# Tuning a nanobody against an Achromobacter IucA/IucC-like protein

The starting design was a 121-residue nanobody that met its target with all three CDR loops. The target was an aerobactin siderophore biosynthesis IucA/IucC-like C-terminal domain-containing protein from Achromobacter. All structures and outcomes here are computational predictions, and real binding may differ.

Target sequence: MCAGTLRGNSTMIPVLAPLFPGDWAAHGDGVALAGENACGQPTVAQLLEDAEALPLILARQARHFGAAALAPVASVWTLTYFWRLLPPVAAAASVLQRVLPTAARQVKPQFDGDGAVLRLLIPHDGQAQPGRDTHARYAPLLHEHLEPLATRLAQCARLSPKITWGNVARYLDLTLSQLMQAMPGNSQLAQDRALLLDAPLWRGEPNPMYRAPREVLRDTPQGPRARALLRRCCLYYMLPGHGYCDLCPLSAPNRPTRETRGA

Starting nanobody, numbered sequentially rather than by an antibody scheme: EVQLVESGGGLVQAGGSLRLSCAASGRTASTFDMGWFRQAPGKERTFVARIILPLEDTYYADSVKGRFTISRDNAKNTVYLQMNSLKPEDTAIYYCAASRPGRGPNSPSYWGQGTQVTVSS

Modelled complex:
């Protein structure tokens, strides 16, 4: 049942506000409570099931970028999507042990005129679930939202799910690492990050977010230093006006040699 | 609202260096893609460098790779452009720009007023 009206500009969910102080607040307001004016708006699940909805969103993004290929457009689109979704949900799950209602059937997205994600609306501010393990607290996000999204993007934009999950891992790393710096004694944060990003298995299956970064040497004034490469390229270099970023695993200086590739 | 203020421009000899600063106001500098563009007299504005926030991937126009470095100071909401080995063809008004994520390098939503860089031979 729809109740109330979402008022004003982006309003951070109150229980999350202490986790996103100062300039970090813009990372916490990508998820908001749905009001009465969101009643009847489609959910993410409905948009993914519709044959044309996501393809039309990506076509608007492709026109905005001046791009012909959809895979790089979709990859960059997921970076904006995950920026709005992942910081508030991961902060709730790992700091507050609070599971937000983030299944694709529960979330209503808002887009700007070019198809970029502005905000994601949820029906309530979730429930604290102390004592629930990492897998249980993250399951609605990972298995009931991100898996269907990755599958649909592969179908309609030919975006490899490995790239999509690499983009997820980058935002989880950003969020959880920032929170760990702010709360260095929080062992649950450290455990959640390790299980999500540093364990080769997730629930007994290969972990799609697993970070096993290949390193390259970079010259510095203090001599060669190892730099961790991105696990997966986000394909941003394929958009007009870009080249490879410094840590892209696909750029020529960062590609493995014949010897290192065989190892 | 986003306000962007550039500083650090001036006159410099070829081969010299300058560091441009862009102070961002409001709550947007940590979450927007930030970039530098330049406009030579009689020419259109062109891309120079971009930092994709919050992940901080950096990108450069071919004409400045290896000479220019974009960076960010999160505590000061400030983005920098370090310009080394300057050439006369780098002479331009340099603009700081901010884009919402997913908008691409050529569609900034907000612009500063610009700062003049003049490289003399």
């Amino acid at each position: 049942m729809c109740a109330g009206t979402l008022r004003g500009n982006s309003t951070m969910i109150p229980v999350l506000a202490p986790l996103f102080p100062g300039d970090w607040a813009a990372h916490g307001d990508g998820v908001a409570l749905a009001g009465e004016n969101a009643c009847g708006q489609p959910t993410v699940a409905q948009l993914l099931e519709d044959a044309e909805a996501l393809p039309l969103i990506l076509a608007r993004q492709a026109r905005h970028f001046g791009a012909a290929a959809l895979a790089p457009v979709a990859s960059v689109w997921t970076l904006t999507y995950f920026w709005r979704l992942l910081p508030p949900v991961a902060a709730a799950a790992s700091v507050l042990q609070r599971v937000l209602p983030t299944a694709a059937r529960q979330v209503k997205p808002q887009f700007d005129g070019d198809g970029a994600v502005l905000r994601l609306l949820i029906p309530h501010d979730g429930q604290a679930q102390p004592g629930r393990d990492t897998h249980a607290r993250y399951a609605p996000l990972l298995h009931e939202h991100l898996e269907p999204l990755a599958t649909r993007l592969a179908q309609c934009a030919r975006l490899s799910p490995k790239i999509t999950w690499g983009n997820v891992a980058r935002y989880l790393d950003l969020t959880l690492s920032q929170l760990m710096q702010a709360m260095p004694g929080n062992s649950q944060l450290a455990q959640d990050r390790a299980l999500l990003l540093d364990a080769p298995l997730w629930r007994g299956e290969p972990n799609p977010m697993y970070r096993a970064p290949r390193e390259v040497l970079r010259d510095t004034p203090q001599g060669p230093r190892a730099r961790a490469l991105l696990r997966r390229c986000c394909l941003y270099y394929m958009l007009p006006g870009h080249g490879y970023c410094d840590l892209c695993p696909l750029s020529a200086p960062n590609r493995p040699t014949r010897e290192t590739r065989g190892a | 609202e986003v306000q962007l203020v550039e500083s650090g421009g001036g006159l410099v000899q070829a081969g010299g260096s300058l560091r441009l600063s862009c102070a961002a106001s409001g709550r947007t500098a940590s979450t927007f893609d930030m970039g530098w563009f330049r406009q030579a007299p009689g020419k259109e504005r062109t891309f120079v460098a971009r930092i994709i926030l919050p992940l901080e991937d950096t990108y450069y126009a071919d004409s400045v790779k290896g000479r220019f470095t974009i960076s960010r100071d999160n505590a000061k909401n400030t983005v920098y452009l370090q310009m080394n080995s300057l050439k006369p063809e780098d002479t331009a008004i340099y603009y700081c720009a901010a884009s919402r994520p997913g908008r691409g390098p050529n569609s900034p939503s907000y612009w500063g007023q610009g700062t003049q860089v003049t490289v003399s031979s």

In CDR2, Ile52 lay against target Tyr236, Pro54 against target Trp83 and Tyr171, and Leu55 against target Arg170, Tyr171 and Leu174. Binder Asp57 and Tyr59 extended this patch toward target Cys245. CDR1 met target Asp23, Ala25 and Ala26. In CDR3, Pro101 rested on target Trp83, and Arg103 formed a salt bridge with target Asp114.

## 1. Asp57 to Glu

Mutating Asp57 to Glu ranked lower. The aspartate had formed a salt bridge with target Arg170 and touched Cys245. Glutamate keeps the charge but is longer, so spacing may matter here, though the candidate had no reliable pose to confirm this.

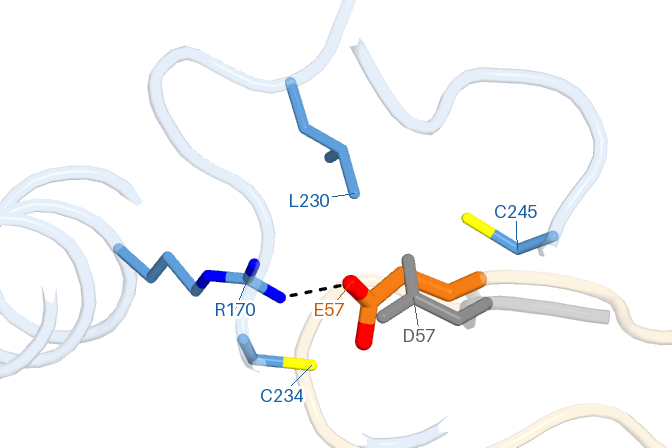
Asp57 to Glu, with the old side chain gray, the new one orange, and target residues including Arg170 and Cys245 blue. These views use one predicted model apiece and draw its polar contacts as dashes; the discussion ignores those that don't recur across predictions.

## 2. Tyr59 to His

Changing Tyr59 to His was predicted to be very harmful. The tyrosine had lain along target Gly243, Tyr244 and Cys245. A smaller, more polar ring may cover that stretch poorly, but the mutant's placement was uncertain.

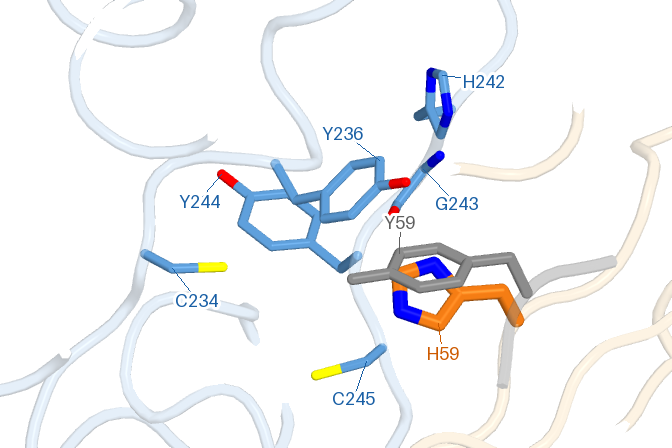
Tyr59 to His beside target Gly243, Tyr244 and Cys245.

## 3. Pro54 to Leu

With Pro54 to Leu, the modelled interaction became much weaker. Proline had fitted against the aromatic rings of target Trp83 and Tyr171. Leucine is also nonpolar, but bulkier and less restrictive of the backbone. Without a dependable pose, the cause remained open.

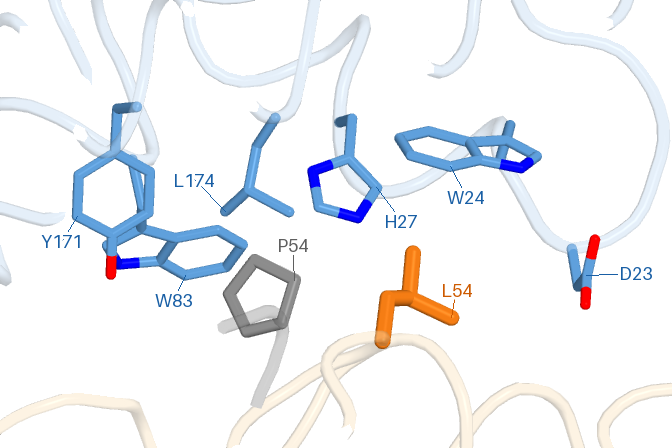
Pro54 to Leu near target Trp83 and Tyr171.

## 4. Thr31 to Leu

The Thr31 to Leu candidate ranked far lower. In CDR1, the small, polar threonine had rested on target Ala26. Where the larger leucine would sit could not be established.

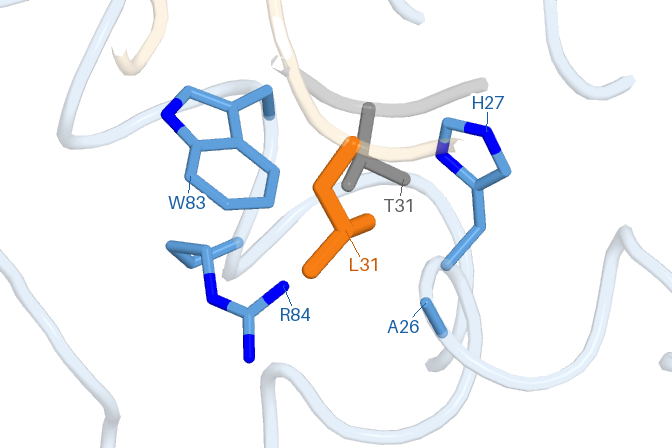
Thr31 to Leu near target Ala26 and Trp83.

## 5. Pro54 to Arg and Tyr59 to Phe

Together, Pro54 to Arg and Tyr59 to Phe greatly weakened the modelled interaction. One introduced a charge where proline had met target Trp83 and Tyr171, and the other removed the hydroxyl from the ring beside target Tyr244. No trustworthy pose emerged, and neither mutation could be blamed alone.

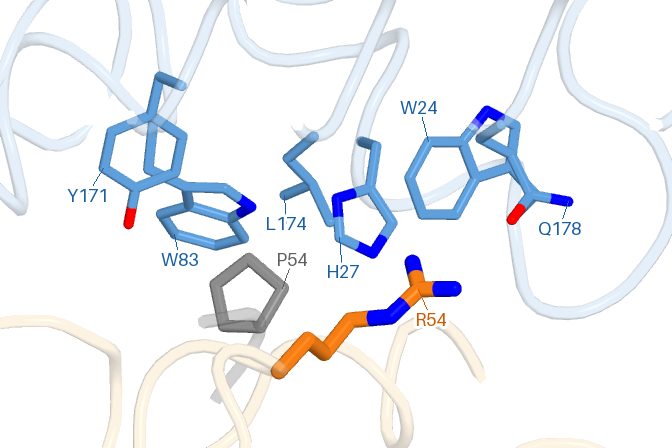
Pro54 to Arg, laid onto the earlier design's pose, near target Trp83 and Tyr171.

## 6. Gly104 to Phe

Replacing Gly104 with Phe was predicted to do substantial harm. This CDR3 glycine had made no lasting target contact. A large ring may have crowded the loop or restricted its shape, although the complex was too uncertain to tell.

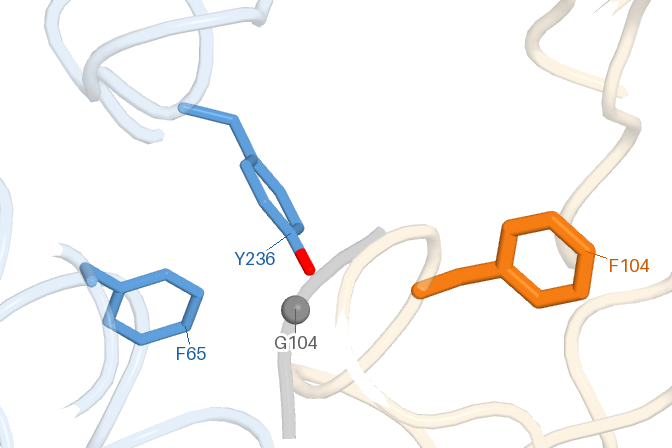
Gly104 to Phe near target Phe65 and Tyr236.

## 7. Asp33 to Leu and Ser107 to Ala

The pairing of Asp33 to Leu and Ser107 to Ala ranked about level, so the start remained the best design so far. Binder position 33 still only grazed target Tyr236, and position 107 still lacked a steady contact. The pose shifted, bringing binder Phe32 onto target Thr80 and Trp83 while binder Leu55 left target Leu174. These changes may have cancelled out.

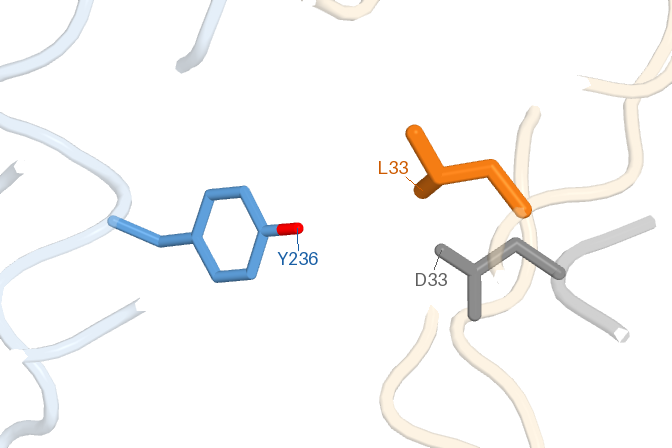
Asp33 to Leu beside target Tyr236.

## 8. Asp33 to Glu

Asp33 to Glu ranked higher and was carried forward. Where aspartate had scarcely reached target Tyr236, glutamate hydrogen-bonded to it. The backbone of binder Gly102 also bonded to that tyrosine, and binder Arg100 gained a salt bridge with target Asp114. The position probably rewarded reach combined with a hydrogen-bond acceptor: aspartate is shorter, and leucine's side chain cannot accept such a bond.

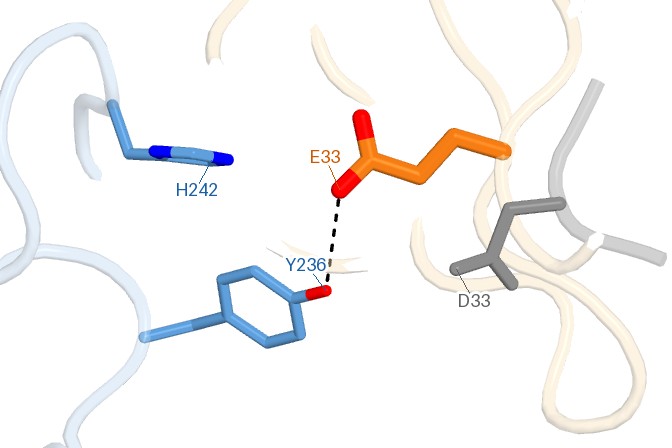
Asp33 to Glu with target Tyr236 and His242.

## 9. Pro54 to Arg

Added to the Glu33 design, Pro54 to Arg strengthened the modelled interaction and was kept. Proline had touched target His27, Trp83, Tyr171 and Leu174. Arginine stayed against His27 and Trp83 and hydrogen-bonded to the target backbone at Ala26 and Trp83, which may have outweighed its closeness to the like-charged target Arg84.

The pose also moved. Binder Phe32 and Leu55 reached target Leu79, while CDR3 lost backbone hydrogen bonds to target His64 and Tyr236. Unlike candidate 5, this design had Glu33 and retained Tyr59, and either could explain the contrast.

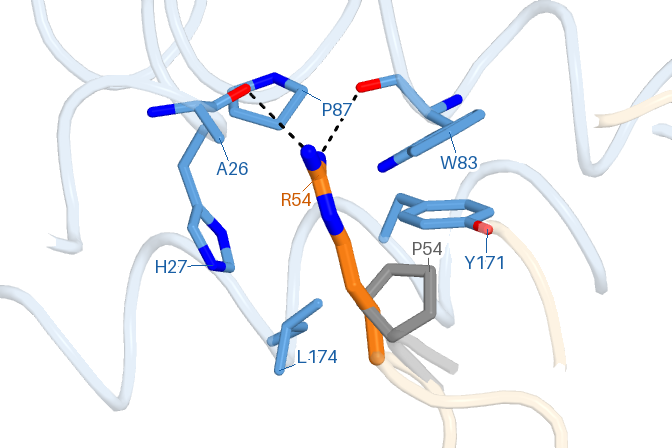
Pro54 to Arg among target Ala26, His27 and Trp83.

## 10. Thr31 to Leu and Gly104 to Ser

Combining Thr31 to Leu with Gly104 to Ser was predicted to be helpful, and both joined the best design so far. Glycine had only brushed target Phe65, whereas serine settled against target His64 and Phe65 and bonded to His64 through its backbone. Nearby, binder Pro105 met target Phe65, and the binder's Gly102 backbone bonded to target Gln61. A small residue may fit here where phenylalanine had not.

Binder Leu31, like the threonine, only skimmed target Trp83. This candidate alone could not divide the credit between the mutations.

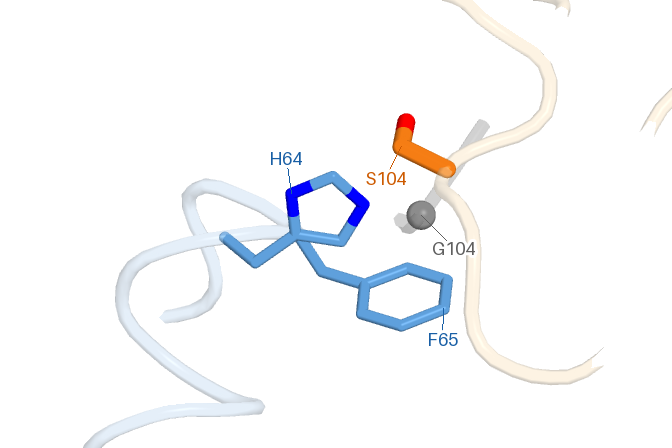
Gly104 to Ser beside target His64 and Phe65.

## 11. Leu55 to Pro

The modelled interaction weakened with Leu55 to Pro. Proline preserved the contacts with target Arg170 and Tyr171 and added Leu174. However, binder Arg54 lost its hold on target Trp83, and binder Phe32 left target Thr80. Proline's constrained backbone may have displaced its neighbour, at a cost that new contacts elsewhere did not repay.

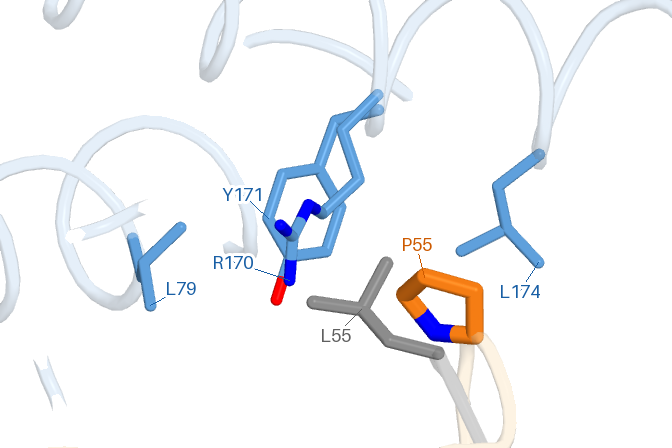
Leu55 to Pro with target Arg170, Tyr171 and Leu174.

## 12. Asn106 to Leu

Asn106 to Leu was predicted to be harmless, but brought no gain and was not kept. A hydrogen bond to the backbone of target Pro240 gave way to nonpolar contact with Pro240 and Gly241, apparently an even exchange.

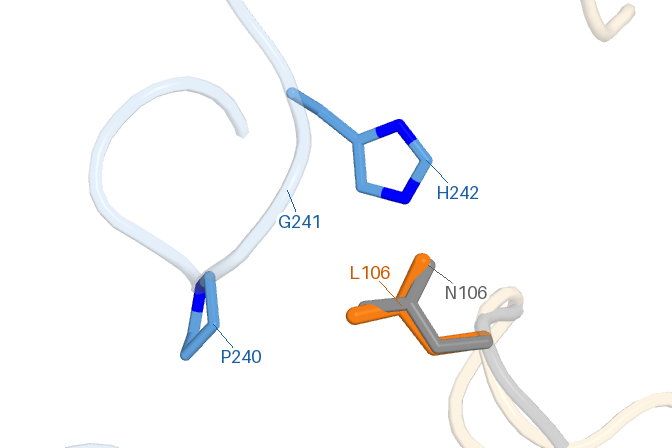
Asn106 to Leu beside target Pro240 and Gly241.

## 13. Arg54 to Gln

Mutating Arg54 to Gln left the ranking about unchanged, and arginine stayed. Glutamine retained contact with target Leu174 but gave up His27 and Trp83, including the backbone hydrogen bond. Elsewhere, binder Glu56 formed a salt bridge with target Arg225, and binder Ser71 met target Pro221, perhaps compensating.

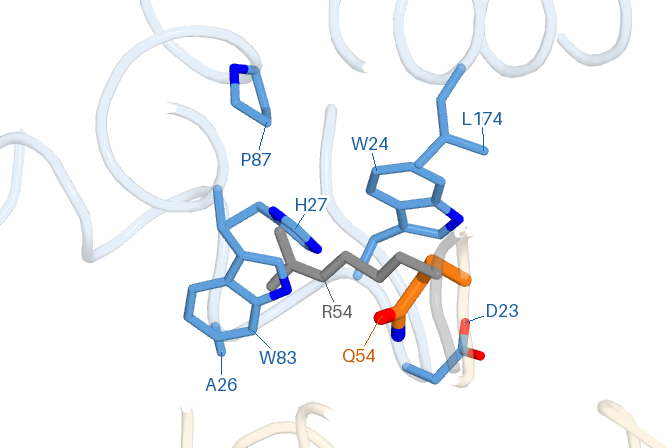
Arg54 to Gln near target His27, Trp83 and Leu174.

## 14. Arg54 to Phe and Asn106 to Ser

A candidate carrying Arg54 to Phe and Asn106 to Ser ranked alongside the best design so far without replacing it. Phenylalanine nestled among target Trp24, His27, Trp83, Pro87, Tyr171 and Leu174, largely nonpolar surroundings that suit an aromatic ring. Serine made only glancing contact with target His242. Both positions lost their hydrogen bonds to the target backbone, which may have offset the broader packing.

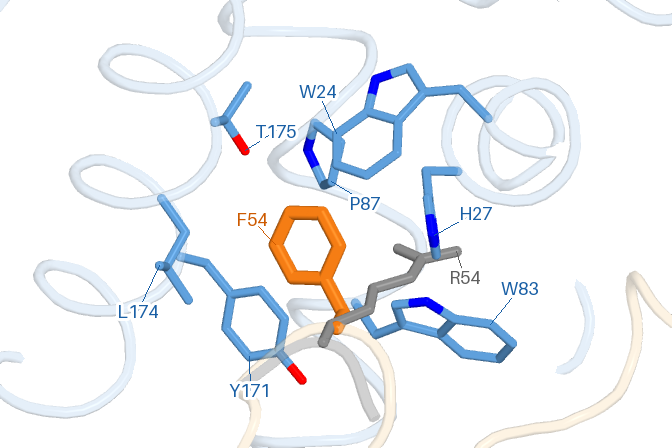
Arg54 to Phe among target Trp24, His27, Trp83 and Tyr171.

## 15. Arg54 to Pro and Asn106 to Leu

Arg54 to Pro together with Asn106 to Leu ranked higher, and both were carried forward. The restored proline kept only target Trp83 of arginine's partners, while leucine again traded a hydrogen bond for contact with target Pro240 and Gly241. Binder Phe32 and Leu55 regained target Leu79, and the backbone of framework Lys76 bonded to target Asp23, although CDR3 lost contacts with target Gln61 and His64.

Candidate 12 differed only in having Arg54, so proline appeared preferable in this setting, perhaps by seating its neighbours better. Whether it needed Leu106 was not tested.

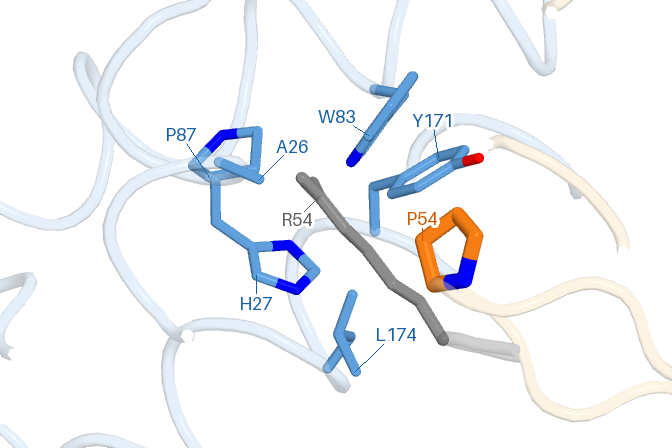
Arg54 to Pro near target His27, Trp83 and Leu174.

## 16. Leu31 to Thr

Reverting Leu31 to Thr made the modelled interaction far weaker. Threonine itself lay against target Ala26 and Trp83, whereas leucine had hardly reached Trp83. Yet neighbouring binder Phe32 lost target Leu79, Thr80 and Trp83. Leucine therefore probably helped indirectly, by positioning Phe32. That benefit depended on context, since the same leucine had ranked far lower in candidate 4.

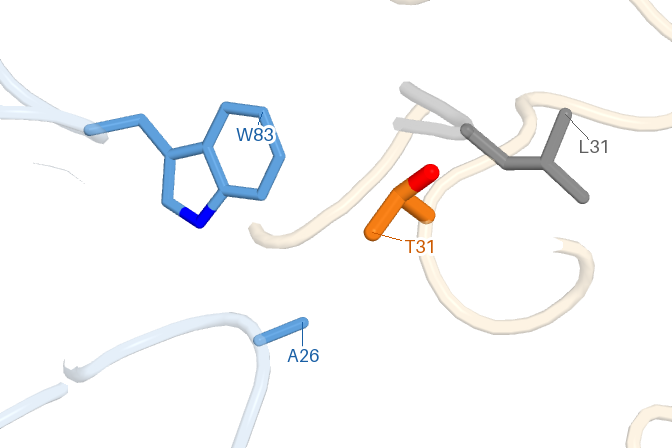
Leu31 to Thr beside target Ala26 and Trp83.

## The final design and what this target favors

Candidate 15 was the overall best, ranking far above the start with a confidently predicted interface. It carried Thr31 to Leu, Asp33 to Glu, Gly104 to Ser and Asn106 to Leu.

Final sequence: EVQLVESGGGLVQAGGSLRLSCAASGRTASLFEMGWFRQAPGKERTFVARIILPLEDTYYADSVKGRFTISRDNAKNTVYLQMNSLKPEDTAIYYCAASRPGRSPLSPSYWGQGTQVTVSS

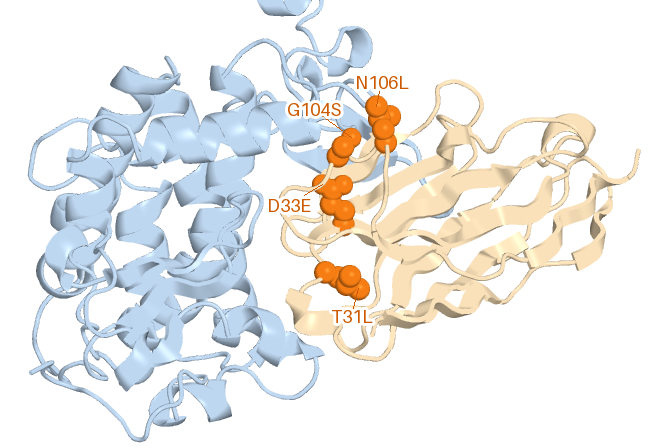
The final complex, with the target pale blue, the binder pale orange, and side chains that differ from the start as orange spheres.

The predictions favored a nonpolar centre, with binder Phe32, Pro54, Leu55 and Pro101 covering target Leu79, Thr80, Trp83 and Tyr171, apparently supported by binder Leu31. Around it, they favored polar side chains of suitable reach: Glu33 for target Tyr236 and Asp57 for target Arg170, with Arg103 paired to target Asp114. Binder Tyr59 covered the stretch around target Tyr244, and a small Ser104 with Pro105 met target Phe65. Binder position 106 accepted either asparagine's hydrogen bond or leucine's packing.

The predictions argued against lengthening binder Asp57, or placing histidine at 59, proline at 55 or phenylalanine at 104. Preferences at binder positions 31 and 54 changed with the surrounding sequence, so the choices favored there were best judged by the fit of their neighbours as well as by their own contacts.